A protein surface built from both strands and helices poses a mixed chemical problem: backbone groups, greasy side chains and charges lie close together, and a binder that displaces their water must offer something in return. The target here is coenzyme PQQ synthesis protein D (PqqD) from Cyanobacteriota, and the binder is a nanobody. All structures and changes in binding come from computation, and no measurement has confirmed them.

Target sequence: MSLTTTISTNTTVVATPEQVSSDLAGESVILNLKTGMYFGLNEVGASIWNLLQQPRSVKDICDQILDQYEVESDQCEQDVLRLLNELVESDLIEIKDVATA

Starting nanobody: QVQLVESGGGLVQAGGSLRLSCAASGYPISYYTVGWYRQAPGKERELVAGITSTGMMTYYADSVKGRFTISRDNAKNTVYLQMNSLKPEDTAVYYCAAESEDEPGILYWGQGTQVTVSS

Computed backbone of the complex, before any changes:
């Protein structure tokens, strides 16, 4: 399958309705209702996931994570983008906007 | 390209535990999403557990939920699979595999390690 969608800082993403998730001690557990697979997110990943319960731009996610954690802005952006790509591959989020050049 | 060597397999009684290791060389394991797969005799190889390159997300097959835990130690360039409450049905050759986001769909496999769970 060929992927043509690119996630950038201007991209808007949101959690798919086809999952059930819960918080457990600051971490998240997610069940993908289509595949039956279970996913775990650590504290940082869970913070990102909680923001995605409403549509969010990547920039907004990064800004909020930078307010909460002591990380460099470039590192934060890289980690956020990597997690979002992982969530797309797991069918857990939807992309609302596509950034193109 | 990354090279993977599994270890930690063996013979264990039902209800017991084993920890598998997937040691990487050639490239930092932190560049890869790493999965553990298993193949029992006469069956297809199936995904058991995975951990993403950032370590922020883990995933598990339903058949091992609550019993197996995957983890990553980038300083040791190693990914682990802790297997608890083992059942005879867990008997298989276990393989680790690495996938980078630069080469989606391309998996680099270890040689496998045998796990045998006796009743």
């Amino acid at each position: 399958m060929s992927l043509t969608t690119t996630i950038s800082t201007n991209t808007t993403v949101v959690a798919t309705p086809e999952q059930v998730s819960s918080d457990l001690a600051g971490e998240s557990v997610i069940l993908n209702l289509k595949t039956g697979m279970y996913f775990g997110l650590n504290e940082v990943g869970a913070s990102i996931w909680n923001l995605l319960q409403q549509p969010r731009s990547v920039k907004d996610i990064c800004d909020q994570i930078l307010d909460q954690y002591e990380v460099e802005s470039d590192q934060c952006e890289q980690d956020v983008l990597r997690l979002l790509n992982e969530l797309v591959e797991s069918d857990l989020i939807e992309i609302k906007d596509v950034a193109t050049a | 390209q990354v090279q993977l060597v599994e270890s930690g397999g063996g013979l264990v009684q039902a209800g017991g535990s084993l920890r598998l290791s997937c040691a990487a060389s050639g490239y930092p394991i932190s560049y890869y999403t790493v999965g553990w797969y298993r193949q029992a005799p006469g069956k297809e190889r199936e995904l058991v557990a995975g951990i993403t390159s950032t370590g922020m997300m883990t995933y598990y097959a339903d058949s091992v939920k609550g019993r197996f835990t995957i983890s990553r130690d980038n300083a040791k360039n190693t990914v682990y699979l802790q297997m608890n409450s083992l059942k005879p049905e867990d008997t298989a050759v276990y393989y680790c595999a690495a996938e980078s986001e630069d080469e989606p769909g391309i998996l680099y496999w270890g040689q496998g390690t045998q796990v045998t769970v006796s009743s």

Numbering runs sequentially along each chain rather than following an antibody scheme. Initially, the binder's M56 and T58 in CDR2, and framework Y60, form backbone hydrogen bonds with target N42, G40 and Y38, respectively. Binder T52 and S53 hydrogen-bond to the target's helical E86. Each mutant is compared with the incumbent, the best design so far.

The first mutant combines T54R and T58N in CDR2, and the predicted effect is strongly negative. Binder T54 lay against target R82 while T58 paired with G40; the mutant has no reliable bound structure. Arginine beside arginine may be repulsive, but neither edit is tested alone.

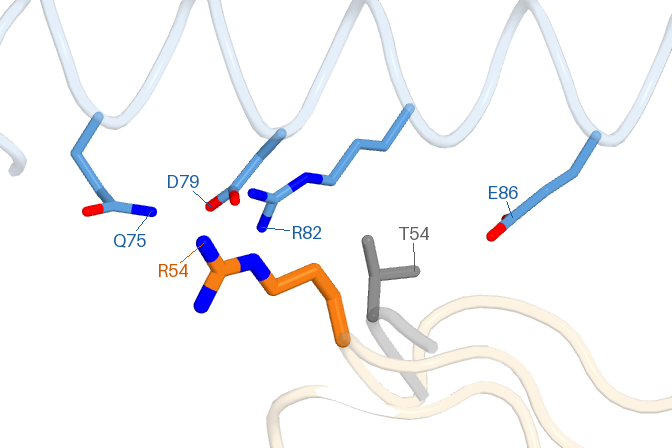
T54R near target Q75, D79, R82 and E86, with the old side chain gray, the new one orange and target residues blue. Throughout, dashed lines are the polar contacts of just the one model drawn; the text goes by what most predictions agree on, which may be fewer bonds.

T58P also has a strongly negative predicted effect. No dependable binding mode emerges. Proline lacks an amide hydrogen and restricts the backbone, so it probably disrupts the pairing with target G40.

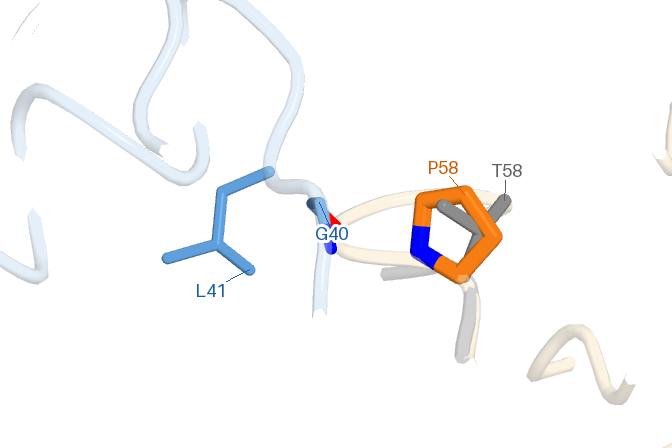
T58P laid onto the earlier design's pose, beside target G40 and L41.

For L107E, in CDR3, the predicted effect is neutral. Neither side chain touches the target consistently. Elsewhere, binder D62 gains contact with target G36 and binder M57 loses target F39, and the incumbent stays.

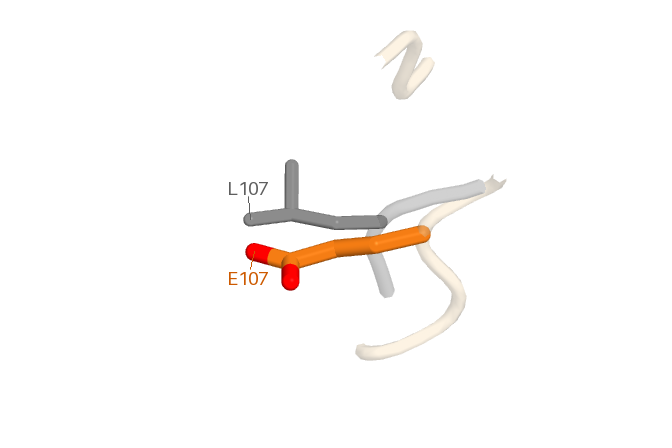
L107E with the old binder laid onto the new pose and no target residue close enough to draw.

With M57H, the predicted effect is negative and large. The binder's methionine rested against target F39, L41 and E86, whereas the histidine mutant cannot be placed with confidence. A rigid, polar ring is probably a poor substitute for a flexible chain on this largely greasy patch.

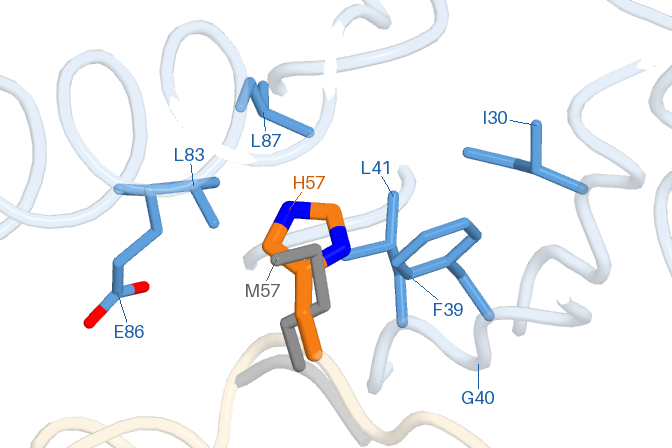
M57H laid onto the earlier design's pose, among target I30, F39, G40, L41, L83, E86 and L87.

T58H gives a negative predicted effect. The backbone bond to target G40 survives, histidine adds contact there, and binder M56 reaches target G45. These gains do not explain the decline, although a bulky ring may sit awkwardly against the strand.

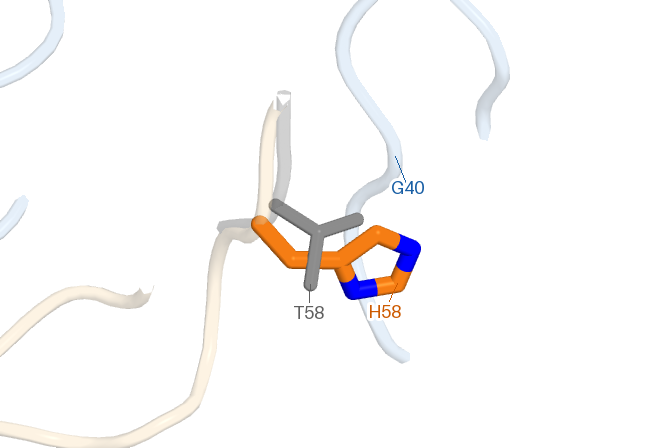
T58H beside target G40.

The predicted effect of M56N is sharply negative. Besides its backbone bond, binder M56 nestled among target N42, V44, D79 and L83; with asparagine, the complex becomes uncertain. A short amide presumably cannot cover the hydrophobic part of this pocket.

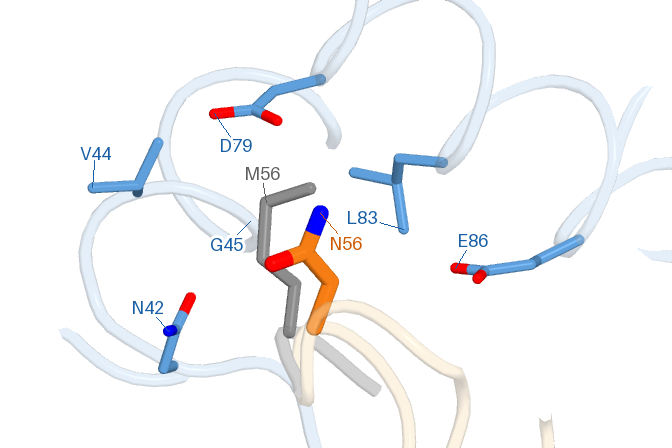
M56N laid onto the earlier design's pose, near target N42, V44, G45, D79, L83 and E86.

Y59S, in CDR2, has a positive predicted effect. Tyrosine touched target M37 and F39, serine keeps only F39, and binder T54 loses target R82. Lost contacts do not explain a gain, but a smaller residue may let the chains settle together: the side chain of binder T58 now also hydrogen-bonds to the backbone of target G40. This mutant becomes the incumbent.

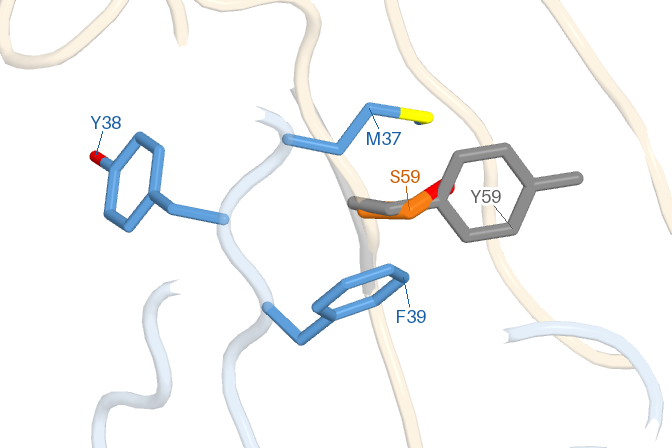
Y59S beside target M37, Y38 and F39.

Pairing T58I with S59A makes the predicted effect negative. Isoleucine retains the backbone bond to target G40 but trades threonine's side-chain bond for simple contact, while alanine still meets target F39. Binder D62 replaces Y60 in leaning on target Y38. Both edits remove a hydroxyl, and their costs cannot be separated.

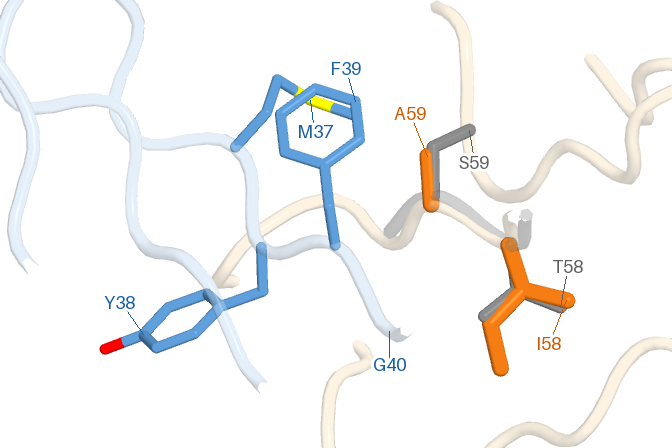
T58I and S59A along target M37, Y38, F39 and G40.

For M56T with T58K, the predicted effect is heavily negative. The old residues anchored the binder to target N42 and G40, and no trustworthy arrangement replaces theirs. Threonine may underfill the pocket and lysine may crowd the strand; either could be responsible.

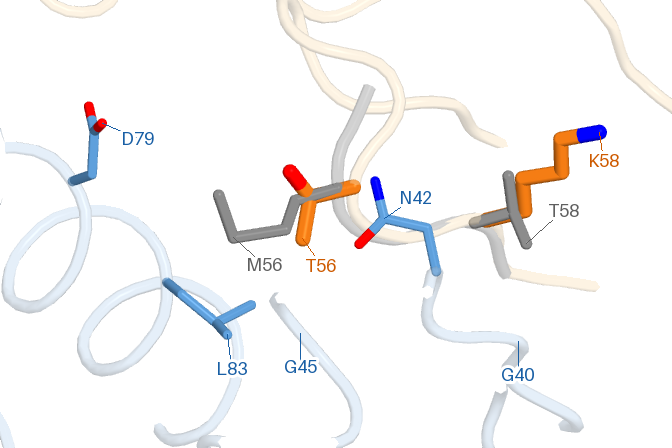
M56T and T58K with target G40, N42, G45, D79 and L83.

E101K reverses a charge in CDR3, with a large negative predicted effect. In the incumbent, binder E101 forms a salt bridge with target R82. Lysine would turn that attraction into repulsion, a likely reason that the mutant finds no convincing position on the target.

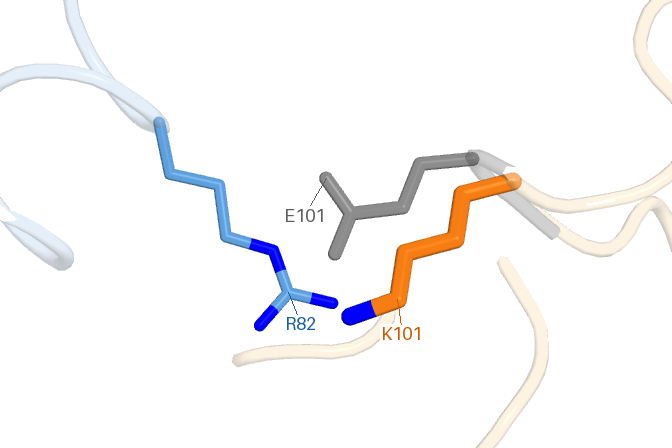
E101K beside target R82.

T33D in CDR1 arrives together with M56W, and the predicted effect is positive. Tryptophan keeps the backbone bond to target N42 and the contacts with N42, D79 and L83, while extending to V44, I48 and V80. Binder T33 only grazed target E86, and aspartate puts a like charge near it. Better pocket filling is the plausible benefit, though the pair does not isolate it. Both edits enter the incumbent.

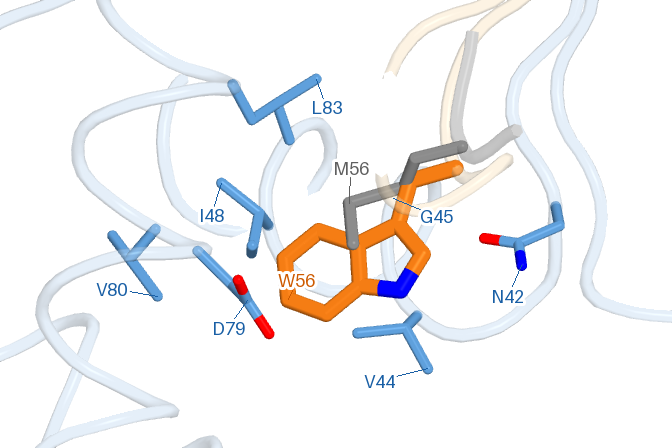
M56W among target N42, V44, G45, I48, D79, V80 and L83.

The predicted effect of S53L, in CDR2, is positive. By now serine only skims target R82, whereas leucine lies against it. Arginine has a hydrocarbon stem beneath its charged tip, which may suit a nonpolar neighbor. Although binder T54 loses target D79 and binder W56 loses target V80, leucine is carried forward.

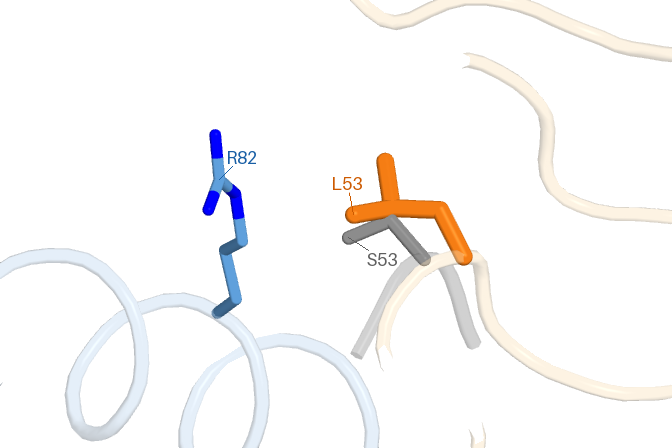
S53L beside target R82.

W56S yields a negative predicted effect. Serine preserves the backbone bond to target N42 but gives up tryptophan's packing against N42, V44, I48, D79 and L83. Binder D62 picks up target G36, apparently too little to compensate. This supports a role for pocket filling beyond backbone pairing.

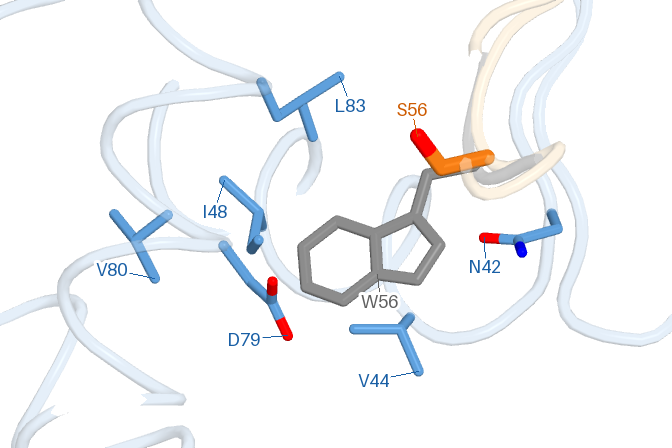
W56S with target N42, V44, I48, D79, V80 and L83.

With L53A, the predicted effect is strongly negative. Alanine scarcely reaches target R82, which leucine covered. The direction fits the earlier gain over serine, suggesting that reach matters here.

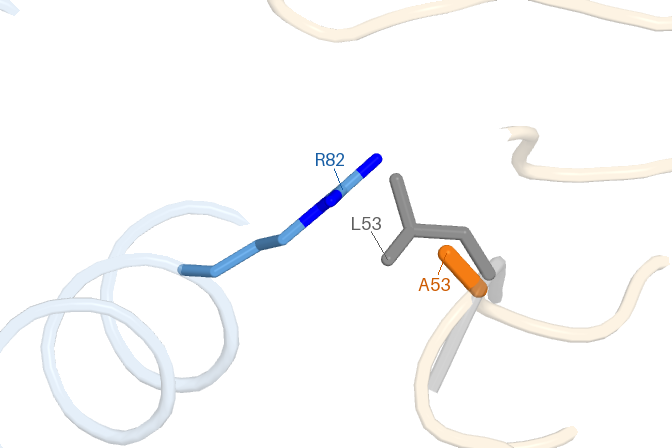
L53A beside target R82.

S59G has a negative predicted effect. Serine's contact with target F39 dwindles to glancing touches on Y38 and F39. Glycine also loosens the backbone, so this position seems to prefer a small side chain to either tyrosine or none.

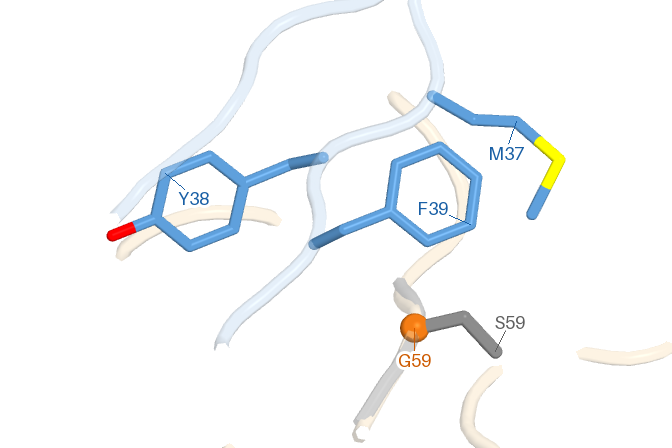
S59G beside target M37, Y38 and F39.

For L53W, the predicted effect is negative by a wide margin. Tryptophan still lies against target R82, and binder D33 gains a salt bridge to that arginine, while binder T52 loses target E86. These changes hardly account for so large a drop; perhaps the ring is too bulky for the loop to seat well.

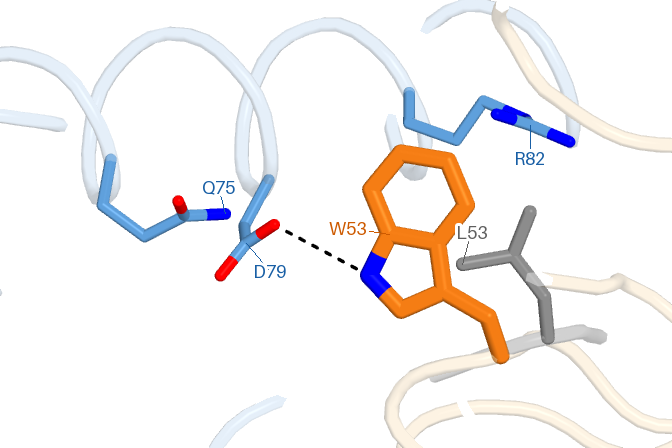
L53W near target Q75, D79 and R82.

T58V comes out neutral in its predicted effect, leaving the incumbent in place. Valine keeps the backbone bond to target G40 and replaces the hydroxyl's bond with nonpolar contact. Since valine closely matches threonine in shape, compact size appears to matter more than the hydroxyl.

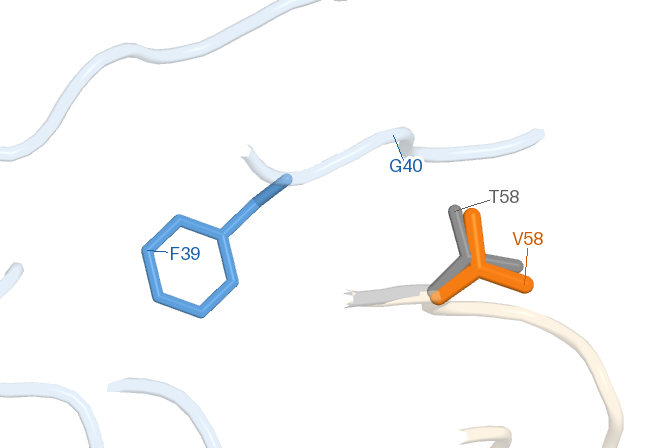
T58V beside target F39 and G40.

Together, the CDR2 edits T52I and T54N have a neutral predicted effect. Isoleucine extends threonine's contact with target E86 to R82 and L83. Asparagine hydrogen-bonds to the side chain and backbone of target D79, which binder T54 only brushed. Binder D33 also bridges to target R82, and binder W56 regains target V80. The cost of stripping water from polar groups may offset these additions, and the incumbent stands.

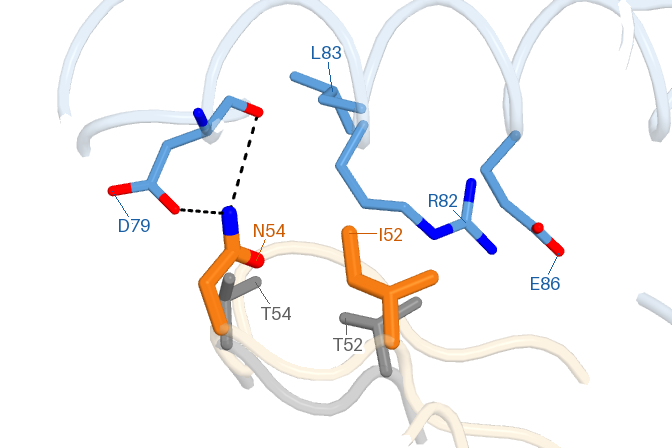
T52I and T54N with target D79, R82, L83 and E86.

T52P produces a strongly negative predicted effect. Proline still touches target E86, and binder T54 and W56 gain target R82 and V80, respectively. The contacts leave the loss unexplained, though proline may strain the start of the loop.

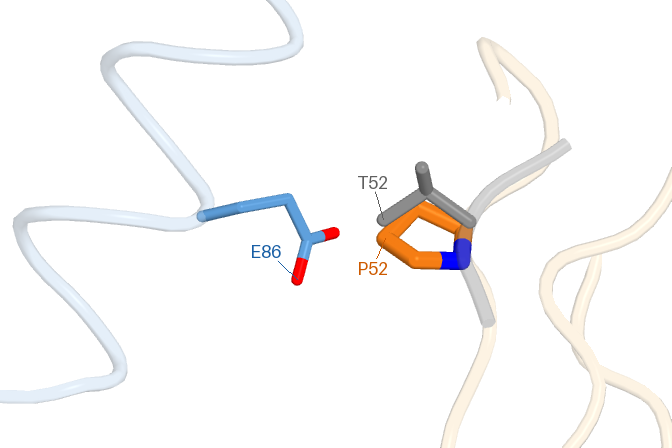
T52P beside target E86.

The best design overall carries T33D, S53L, M56W and Y59S. It has a confidently modelled interface and is predicted to bind far better than the starting nanobody.

Final sequence: QVQLVESGGGLVQAGGSLRLSCAASGYPISYYDVGWYRQAPGKERELVAGITLTGWMTSYADSVKGRFTISRDNAKNTVYLQMNSLKPEDTAVYYCAAESEDEPGILYWGQGTQVTVSS

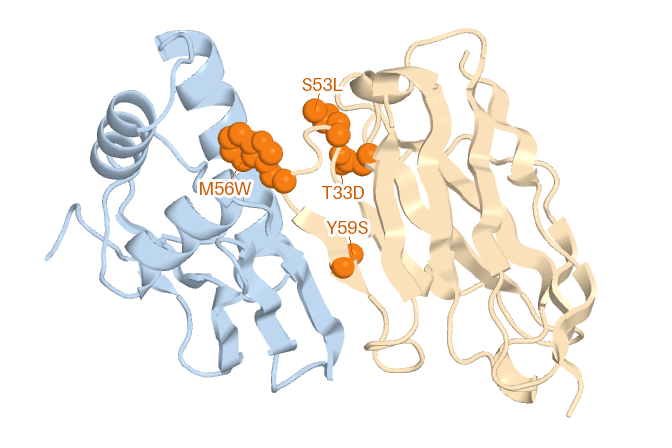
The whole final complex, with the target pale blue, the binder pale orange and side chains that differ from the start as orange spheres.

For this target, the predictions favor backbone pairing from binder positions 56, 58 and 60 to target N42, G40 and Y38, supported by well-fitted side chains. Position 56 wants a large hydrophobe, with tryptophan reaching target V44, I48 and L83, and position 57 suits methionine against target F39, L41, L83 and L87. Position 58 should be compact, either threonine or valine, and position 59 small, preferably serine. Target R82 is best met by a medium-sized leucine at binder position 53 and a glutamate at 101. Binder D33 is retained, but its own value is untested.

The predictions disfavor proline at binder positions 52 and 58, short polar residues at 56, histidine at 57 or 58, glycine at 59, alanine or tryptophan at 53, and a positive charge at 101. Extra contacts alone do not guarantee better predicted binding at this site.